Client: The target is the Yqey-like protein from Alphaproteobacteria.

Target sequence: MLREEINVRLKEALKAKESRRVSTLRLVLAAIKDREIKARGDGSQSVVTDDEILHLLETMVRQRDEAIILYEKGNRPELASQEKEEKKIIQEFMPQQLGDEDIESAVIDAISSIGATSLKDMGSVMAKLRENYSGQMDFSKAGQLAKDRLS

Starting minibinder: DERRRRRRKQALEQEIIFIAIEIVEARKQRRQAVIQLAQARAARARAGSGKGRDELARKIRRLEKQMEKLDQQEEKLEAREDKLEEKLEQ

Computed backbone of the complex, before any changes:
Amino acid sequence: MLREEINVRLKEALKAKESRRVSTLRLVLAAIKDREIKARGDGSQSVVTDDEILHLLETMVRQRDEAIILYEKGNRPELASQEKEEKKIIQEFMPQQLGDEDIESAVIDAISSIGATSLKDMGSVMAKLRENYSGQMDFSKAGQLAKDRLS
Amino acid sequence: DERRRRRRKQALEQEIIFIAIEIVEARKQRRQAVIQLAQARAARARAGSGKGRDELARKIRRLEKQMEKLDQQEEKLEAREDKLEEKLEQ
């Protein structure tokens, strides 16, 4: 389902000559194929499920969030902008994201649930959020809100 | 025959995937260079004067050139990817 949707969107982007979208979707499909190759090699299933694709997409979003921070600190805002655009394209294939109020509520609840009091607890808060909201939340935004509340 | 045509299509598809993986690696190297550049710039700002500061300036210039090479490499890989996609549609 997701792989087919991504392939259809790639064909549309090629026809529309949307080069950034084409480049991004090719990276997504390469990540899916790389996972399939590794699955064959260790004797597990050879077809990547939609859930596994969603996890790959989450990983790709996280990598882009990290790259955005690095490029902004390194005075390469054009590369940060490129990563932001790619993040947006990838997120189009993920479940409907929580709105800002729901993200804030989830962050407050996670902090309270764990009894978090300082930045030392950030890892535990973010792990809880990822456990409960996988694929449904912008974790870069959630992380900033958590950081603001724990600092 | 049909088998040869299918094997040719599979070979092109495999090459496109390898190029995409090369792009991922080039981007990883670029991120590492950005980190090193930030560290070298911070170290240069902390250096008072002398040869240590000059060595950091040379390192910064080398890293900036490496960034340019990596940018060009990604562009070439993307162009190659586009060409192979055209062949695949033939």
């Amino acid at each position: 389902m997701l792989r087919e949707e991504i392939n259809v969107r790639l064909k549309e982007a090629l026809k529309a000559k949307e080069s950034r979208r084409v480049s991004t979707l090719r990276l997504v499909l390469a990540a899916i194929k790389d996972r399939e190759i590794k699955a064959r090699g260790d004797g597990s299933q050879s077809v990547v499920t939609d859930d596994e694709i969603l996890h790959l997409l989450e990983t790709m979003v996280r990598q882009r969030d990290e790259a955005i921070i690095l490029y902004e600190k390194g005075n390469r805002p054009e590369l940060a902008s490129q990563e932001k655009e790619e993040k947006k394209i990838i997120q189009e294939f993920m479940p409907q994201q929580l709105g800002d109020e729901d993200i804030e509520s989830a962050v407050i609840d996670a902090i309270s649930s764990i009894g978090a009091t300082s930045l030392k607890d950030m890892g535990s808060v973010m792990a809880k959020l990822r456990e409960n909201y996988s694929g449904q939340m912008d974790f870069s935004k959630a992380g900033q809100l958590a950081k603001d509340r724990l600092s | 025959d049909e088998r040869r045509r299918r094997r040719r299509k599979q070979a092109l598809e495999q090459e496109i995937i390898f190029i995409a993986i090369e792009i991922v690696e080039a981007r990883k190297q670029r991120r590492q260079a950005v980190i090193q550049l930030a560290q070298a710039r911070a170290a240069r700002a902390r250096a008072g004067s002398g040869k240590g500061r000059d060595e950091l300036a040379r390192k910064i210039r080398r890293l900036e050139k490496q960034m340019e090479k990596l940018d060009q490499q990604e562009e070439k890989l993307e162009a190659r990817e586009d060409k192979l996609e055209e062949k695949l549609e033939q």

Consultant: All structures and binding outcomes here are computed, not measured.

Client: What does Glu85 to Leu do in the binder's second helix? The glutamate grazes target Leu14 and Arg26.

Consultant: It is predicted to impair binding sharply, leaving no reliable pose. Negative charge near Arg26 may matter despite the light contact.

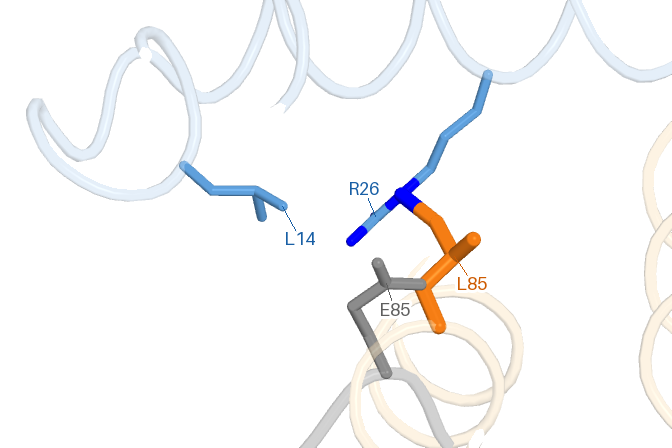
Glu85 to Leu beside Leu14 and Arg26, with old side chain gray, new orange and target residues blue. Each close-up shows one of several predicted models, with close polar atoms joined by dashes; some don't hold up in repeat predictions, and the text doesn't count them.

Client: And Arg27 to Phe with Glu85 to Gln? Arg27, on the first helix, pairs with target Glu86 but lies near positive Arg20 and Arg64.

Consultant: The modelled interface deteriorates, and placement becomes uncertain. Either lost charge could be responsible.

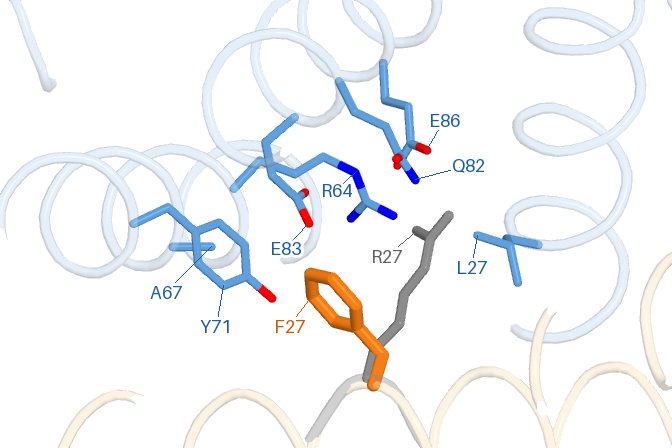
Arg27 to Phe, overlaid on the earlier pose, near target Arg64, Glu83 and Glu86.

Client: What about Ala20 to Leu with Glu78 to Lys? Ala20 brushes target Leu27 and Ala30; Glu78 hydrogen-bonds to target Ser23.

Consultant: Predicted binding is impaired, with no dependable pose. Leucine may crowd the surface, or target Arg20 may repel the lysine.

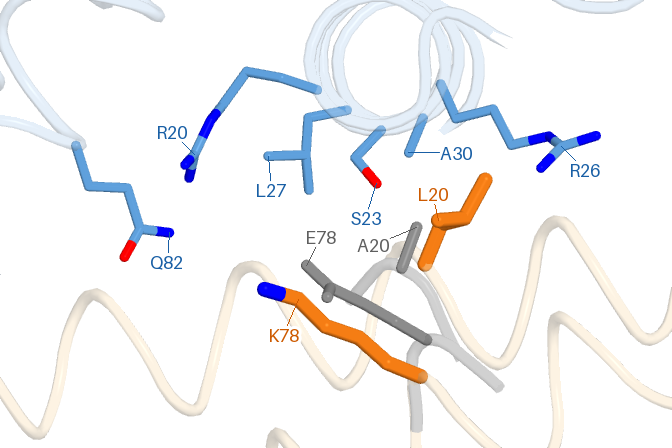
Ala20 to Leu and Glu78 to Lys near target Arg20, Ser23, Leu27 and Ala30.

Client: Take Arg31 to Tyr with Glu85 to Phe. Arg31 rests against target Ala67, Leu70 and Tyr71; Glu85 skims target Leu14 and Arg26.

Consultant: This candidate is predicted to impair binding and has no settled pose. Glu85 is again lost, so the tyrosine's effect is unclear.

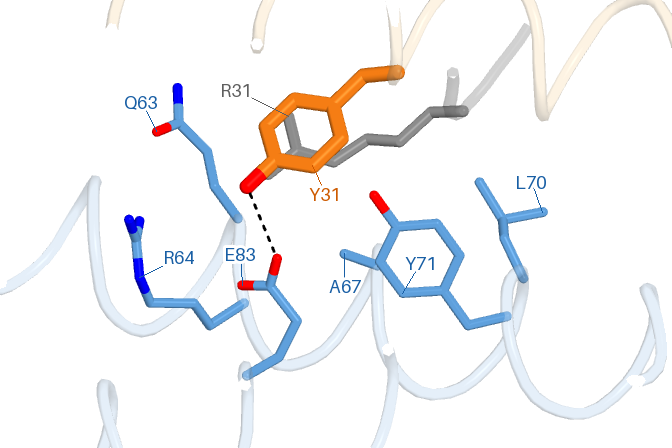
Arg31 to Tyr near target Ala67, Leu70 and Tyr71.

Client: And Arg41 to Glu, where the arginine just reaches target Gly74?

Consultant: The modelled interface deteriorates, losing any reliable placement. So faint a contact doesn't explain that.

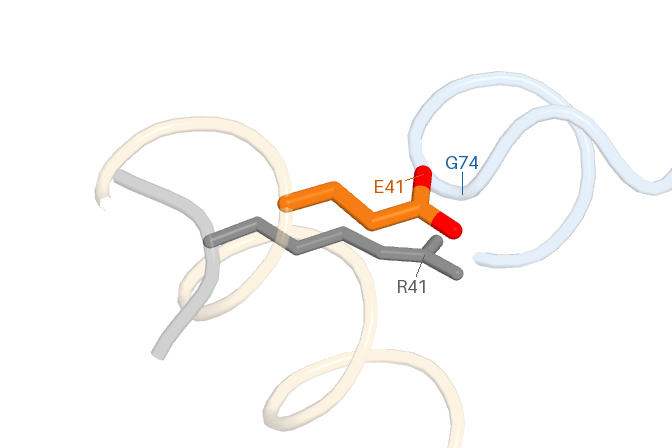
Arg41 to Glu beside target Gly74.

Client: How does Val24 to Ile fare? This first-helix valine grazes target Leu27.

Consultant: It is predicted to improve binding greatly and becomes the working design. Isoleucine packs against target Leu27 and Ala30, its extra carbon probably filling a hydrophobic gap. Binder Phe18, Ala20 and Ile21 also gain packing, though Glu78 loses its hydrogen bond.

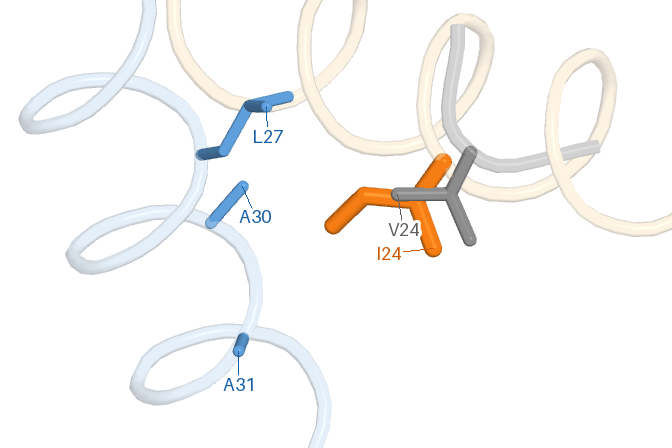
Val24 to Ile beside target Leu27, Ala30 and Ala31.

Client: What about Ile21 to Tyr with Arg30 to Val? Ile21 contacts target Ala30 and Asp34; Arg30 hydrogen-bonds to target Tyr71 and lies against Leu79.

Consultant: The modelled interface deteriorates badly. Tyrosine keeps the same partners, but valine hardly reaches its own, and binder Asp71 loses its salt bridge to target Arg76. Lost reach at position 30 may contribute.

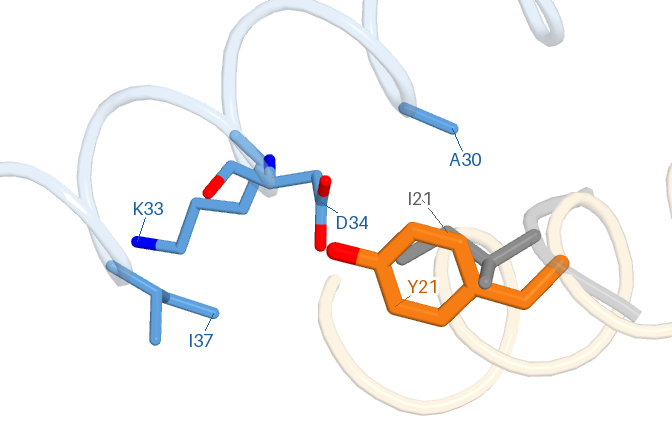
Ile21 to Tyr near target Ala30 and Asp34.

Client: And Ile24 to Leu with Glu81 to Met? Ile24 sits on target Leu27 and Ala30; Glu81 forms a salt bridge with target Arg26.

Consultant: A large impairment of binding is predicted. Leucine adds contact with target Ala31, while methionine touches Arg26 without pairing charges. Either the lost salt bridge or leucine's different branching could be responsible.

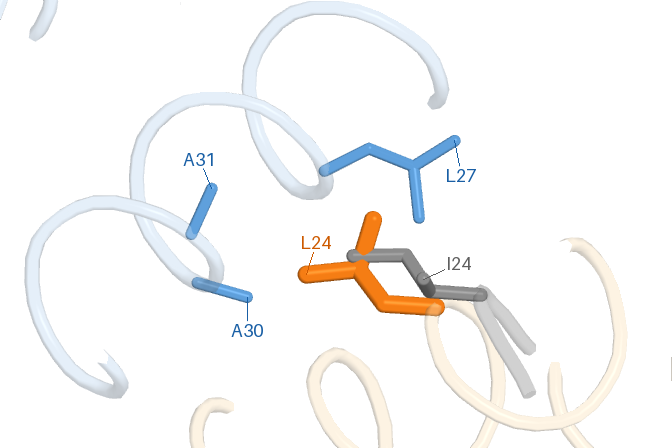
Ile24 to Leu beside target Leu27, Ala30 and Ala31.

Client: Consider Arg30 to Tyr with Arg31 to Lys. Arg30 engages target Tyr71 and Leu79; Arg31 contacts target Ala67 and Leu70 and pairs with Glu83.

Consultant: The modelled interface deteriorates severely, with no trustworthy pose. Arginine's reach and hydrogen bonding may matter at either position.

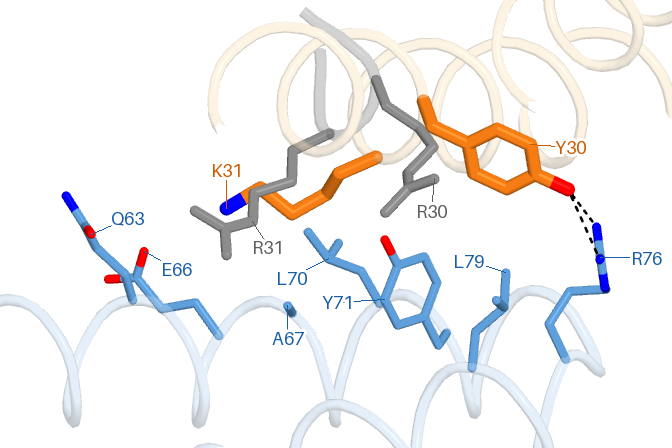
Arg30 to Tyr and Arg31 to Lys near target Leu70, Tyr71 and Leu79.

Client: What does Ile23 to Trp do? The isoleucine leans on target Leu27.

Consultant: It is predicted to impair binding heavily, and no clear pose emerges. Tryptophan is probably too bulky here.

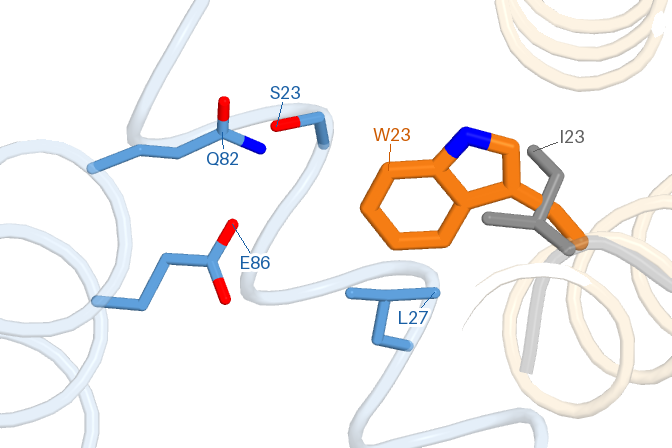
Ile23 to Trp, overlaid on the earlier pose, near target Ser23 and Leu27.

Client: And Ile17 to Phe with Ala38 to Val, both on the first helix? Ile17 touches target Leu29, Ala30 and Lys33; Ala38 has no consistent partner.

Consultant: The modelled interface improves, so both enter the working design. Phenylalanine covers target Ala30, Lys33, Asp34 and Ile37, while valine meets target Lys73. Binder Arg41 gains a hydrogen bond to target Gly74's backbone, and Glu78 engages target Arg20 and Ser23, though binder Phe18, Ala20 and Ile21 lose packing. Added nonpolar coverage at either site may explain the gain.

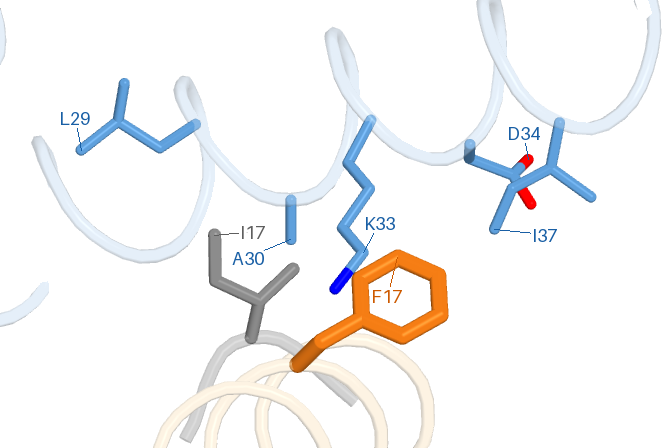
Ile17 to Phe near target Ala30, Lys33, Asp34 and Ile37.

Client: What about Phe17 to Gln with Met67 to Phe? Phe17 covers that patch, and Met67, on the second helix, contacts target Arg76.

Consultant: Predicted binding is greatly impaired. Position 67 adds target Tyr71 and Leu79, but glutamine gives up target Asp34 and Ile37. Losing the ring at 17 plausibly costs more, though the substitutions aren't separated.

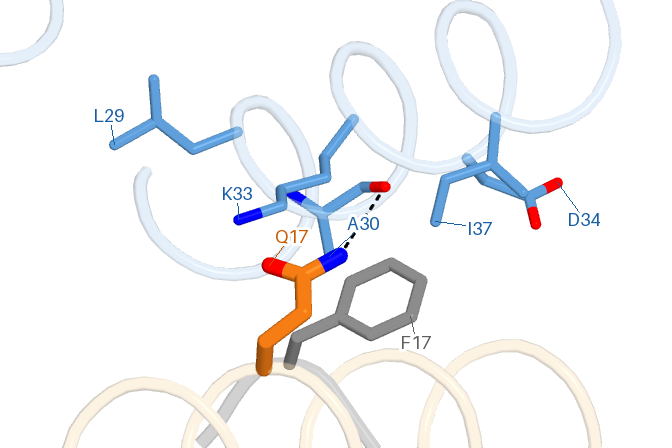
Phe17 to Gln near target Ala30, Lys33 and Ile37.

Client: Take Ala20 to Gln with Glu81 to Trp. Ala20 skims target Arg26, Leu27 and Ala30; Glu81 pairs with Arg26.

Consultant: The modelled interface deteriorates markedly. Glutamine packs against target Ala30 and tryptophan against Arg26 and Leu27, but the salt bridges of binder Glu81 and Glu78 vanish. Extra packing seems not to replace charge pairing, though crowding at 20 is also possible.

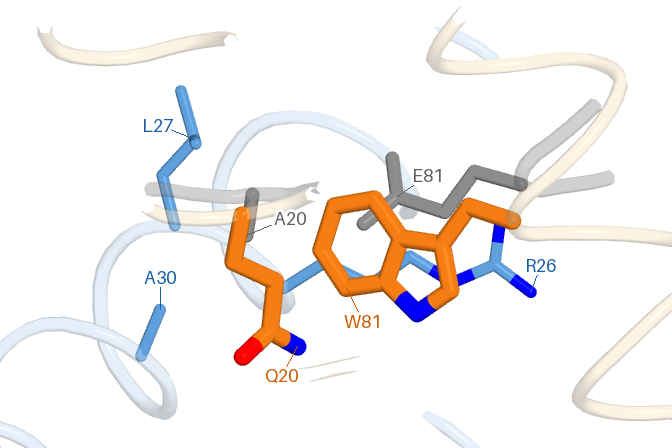
Ala20 to Gln and Glu81 to Trp near target Arg26, Leu27 and Ala30.

Client: And Phe17 to Asp with Asp71 to Glu? Phe17 spans target Ala30 to Ile37; Asp71 pairs with target Arg76.

Consultant: Together they are predicted to impair binding. Glutamate keeps the Arg76 pairing, and aspartate bridges to target Lys33 but abandons the rest of the patch. Lost hydrophobic coverage is the likelier cause.

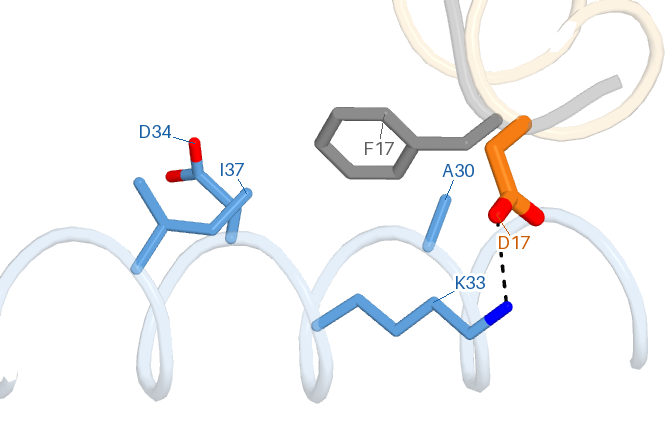
Phe17 to Asp near target Lys33 and Ile37.

Client: How about Glu13 to Asp with Arg30 to Tyr? Glu13 brushes target Lys33; Arg30 engages target Tyr71 and Leu79.

Consultant: The modelled interface deteriorates steeply, leaving placement uncertain. Every candidate replacing Arg30 fares poorly, which suggests it matters, although each carries another substitution.

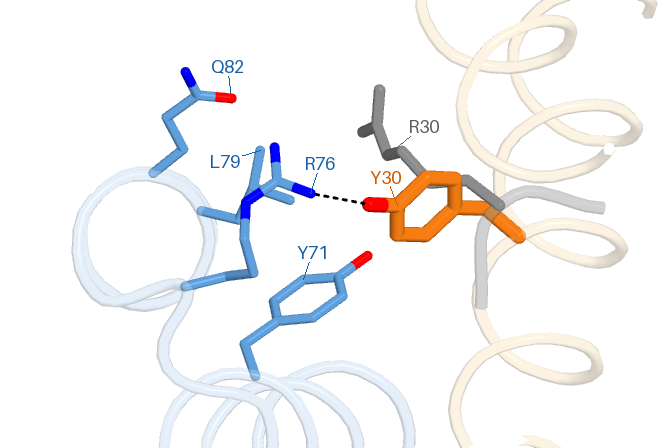
Arg30 to Tyr near target Tyr71, Arg76 and Leu79.

Client: And Asp71 to Asn, at the salt bridge with target Arg76?

Consultant: Predicted binding is essentially unchanged, and the working design keeps aspartate. Asparagine only grazes target Arg76 and Leu79, while binder Arg27 and Arg30 gain salt bridges to target Glu83, perhaps compensating.

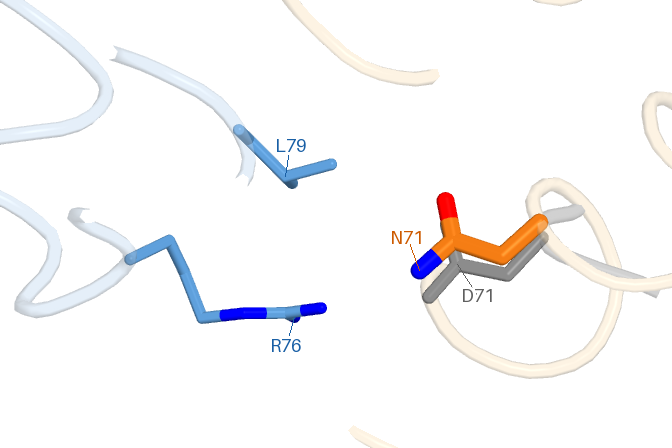
Asp71 to Asn near target Arg76 and Leu79.

Client: What about Glu74 to Leu with Asp82 to Tyr, on the second helix? Glu74 skims target Gln82; Asp82 pairs with target Arg26.

Consultant: This candidate is predicted to improve binding and becomes the working design. Leucine finds no stable partner, while tyrosine lies against target Leu14, Ser19 and Val22. Binder Glu89 gains packing on target Lys11 and Leu14, and Arg27 pairs with target Glu83, though binder Arg30 and Glu78 lose hydrogen bonds. The ring probably helps by covering nonpolar surface while binder Glu81 and Glu85 satisfy Arg26, but its effect isn't isolated.

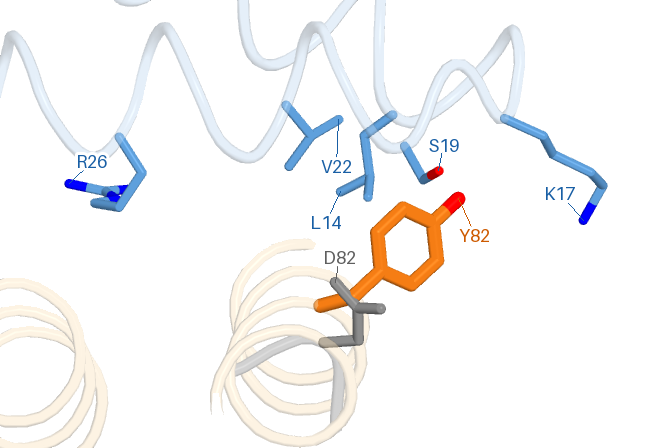
Asp82 to Tyr near target Leu14, Ser19, Val22 and Arg26.

Client: Which design is best overall?

Consultant: The one combining Val24 to Ile, Ile17 to Phe, Ala38 to Val, Glu74 to Leu and Asp82 to Tyr. It is predicted to bind far better than the start, with a confidently modelled interface.

Its sequence: DERRRRRRKQALEQEIFFIAIEIIEARKQRRQAVIQLVQARAARARAGSGKGRDELARKIRRLEKQMEKLDQQLEKLEAREYKLEEKLEQ

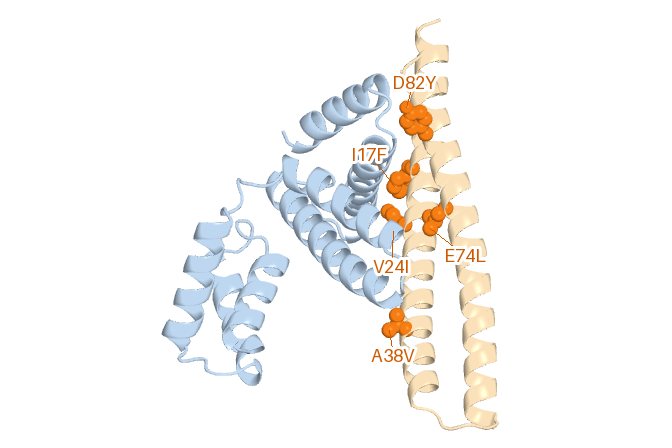
The final complex, with target pale blue, binder pale orange and side chains that differ from the start as orange spheres.

Client: What does this target want from a binder?

Consultant: The predictions favor closely fitted hydrophobic side chains flanked by complementary charges. On the binder's first helix, that means isoleucines at 23 and 24 against target Leu27, and phenylalanine at 17 over target Ala30 to Ile37. Binder Val34, Ile35 and Val38 cover target Leu70, Tyr71 and Lys73. Arginines suit 27, opposite target Glu83 and Glu86; 30 and 31, against target Leu79 and Leu70; and 41, by target Gly74.

On the second helix, they favor glutamates at 78, 81 and 85 for target Arg20 and Arg26, and tyrosine at 82 near target Leu14 and Val22. The charge at binder position 71 appears dispensable.

They argue most directly against tryptophan at 23, glutamate at 41 and leucine at 85. On the weaker evidence of paired substitutions, they also disfavor polar residues at 17, larger ones at 20, and replacing Arg30 or Glu81.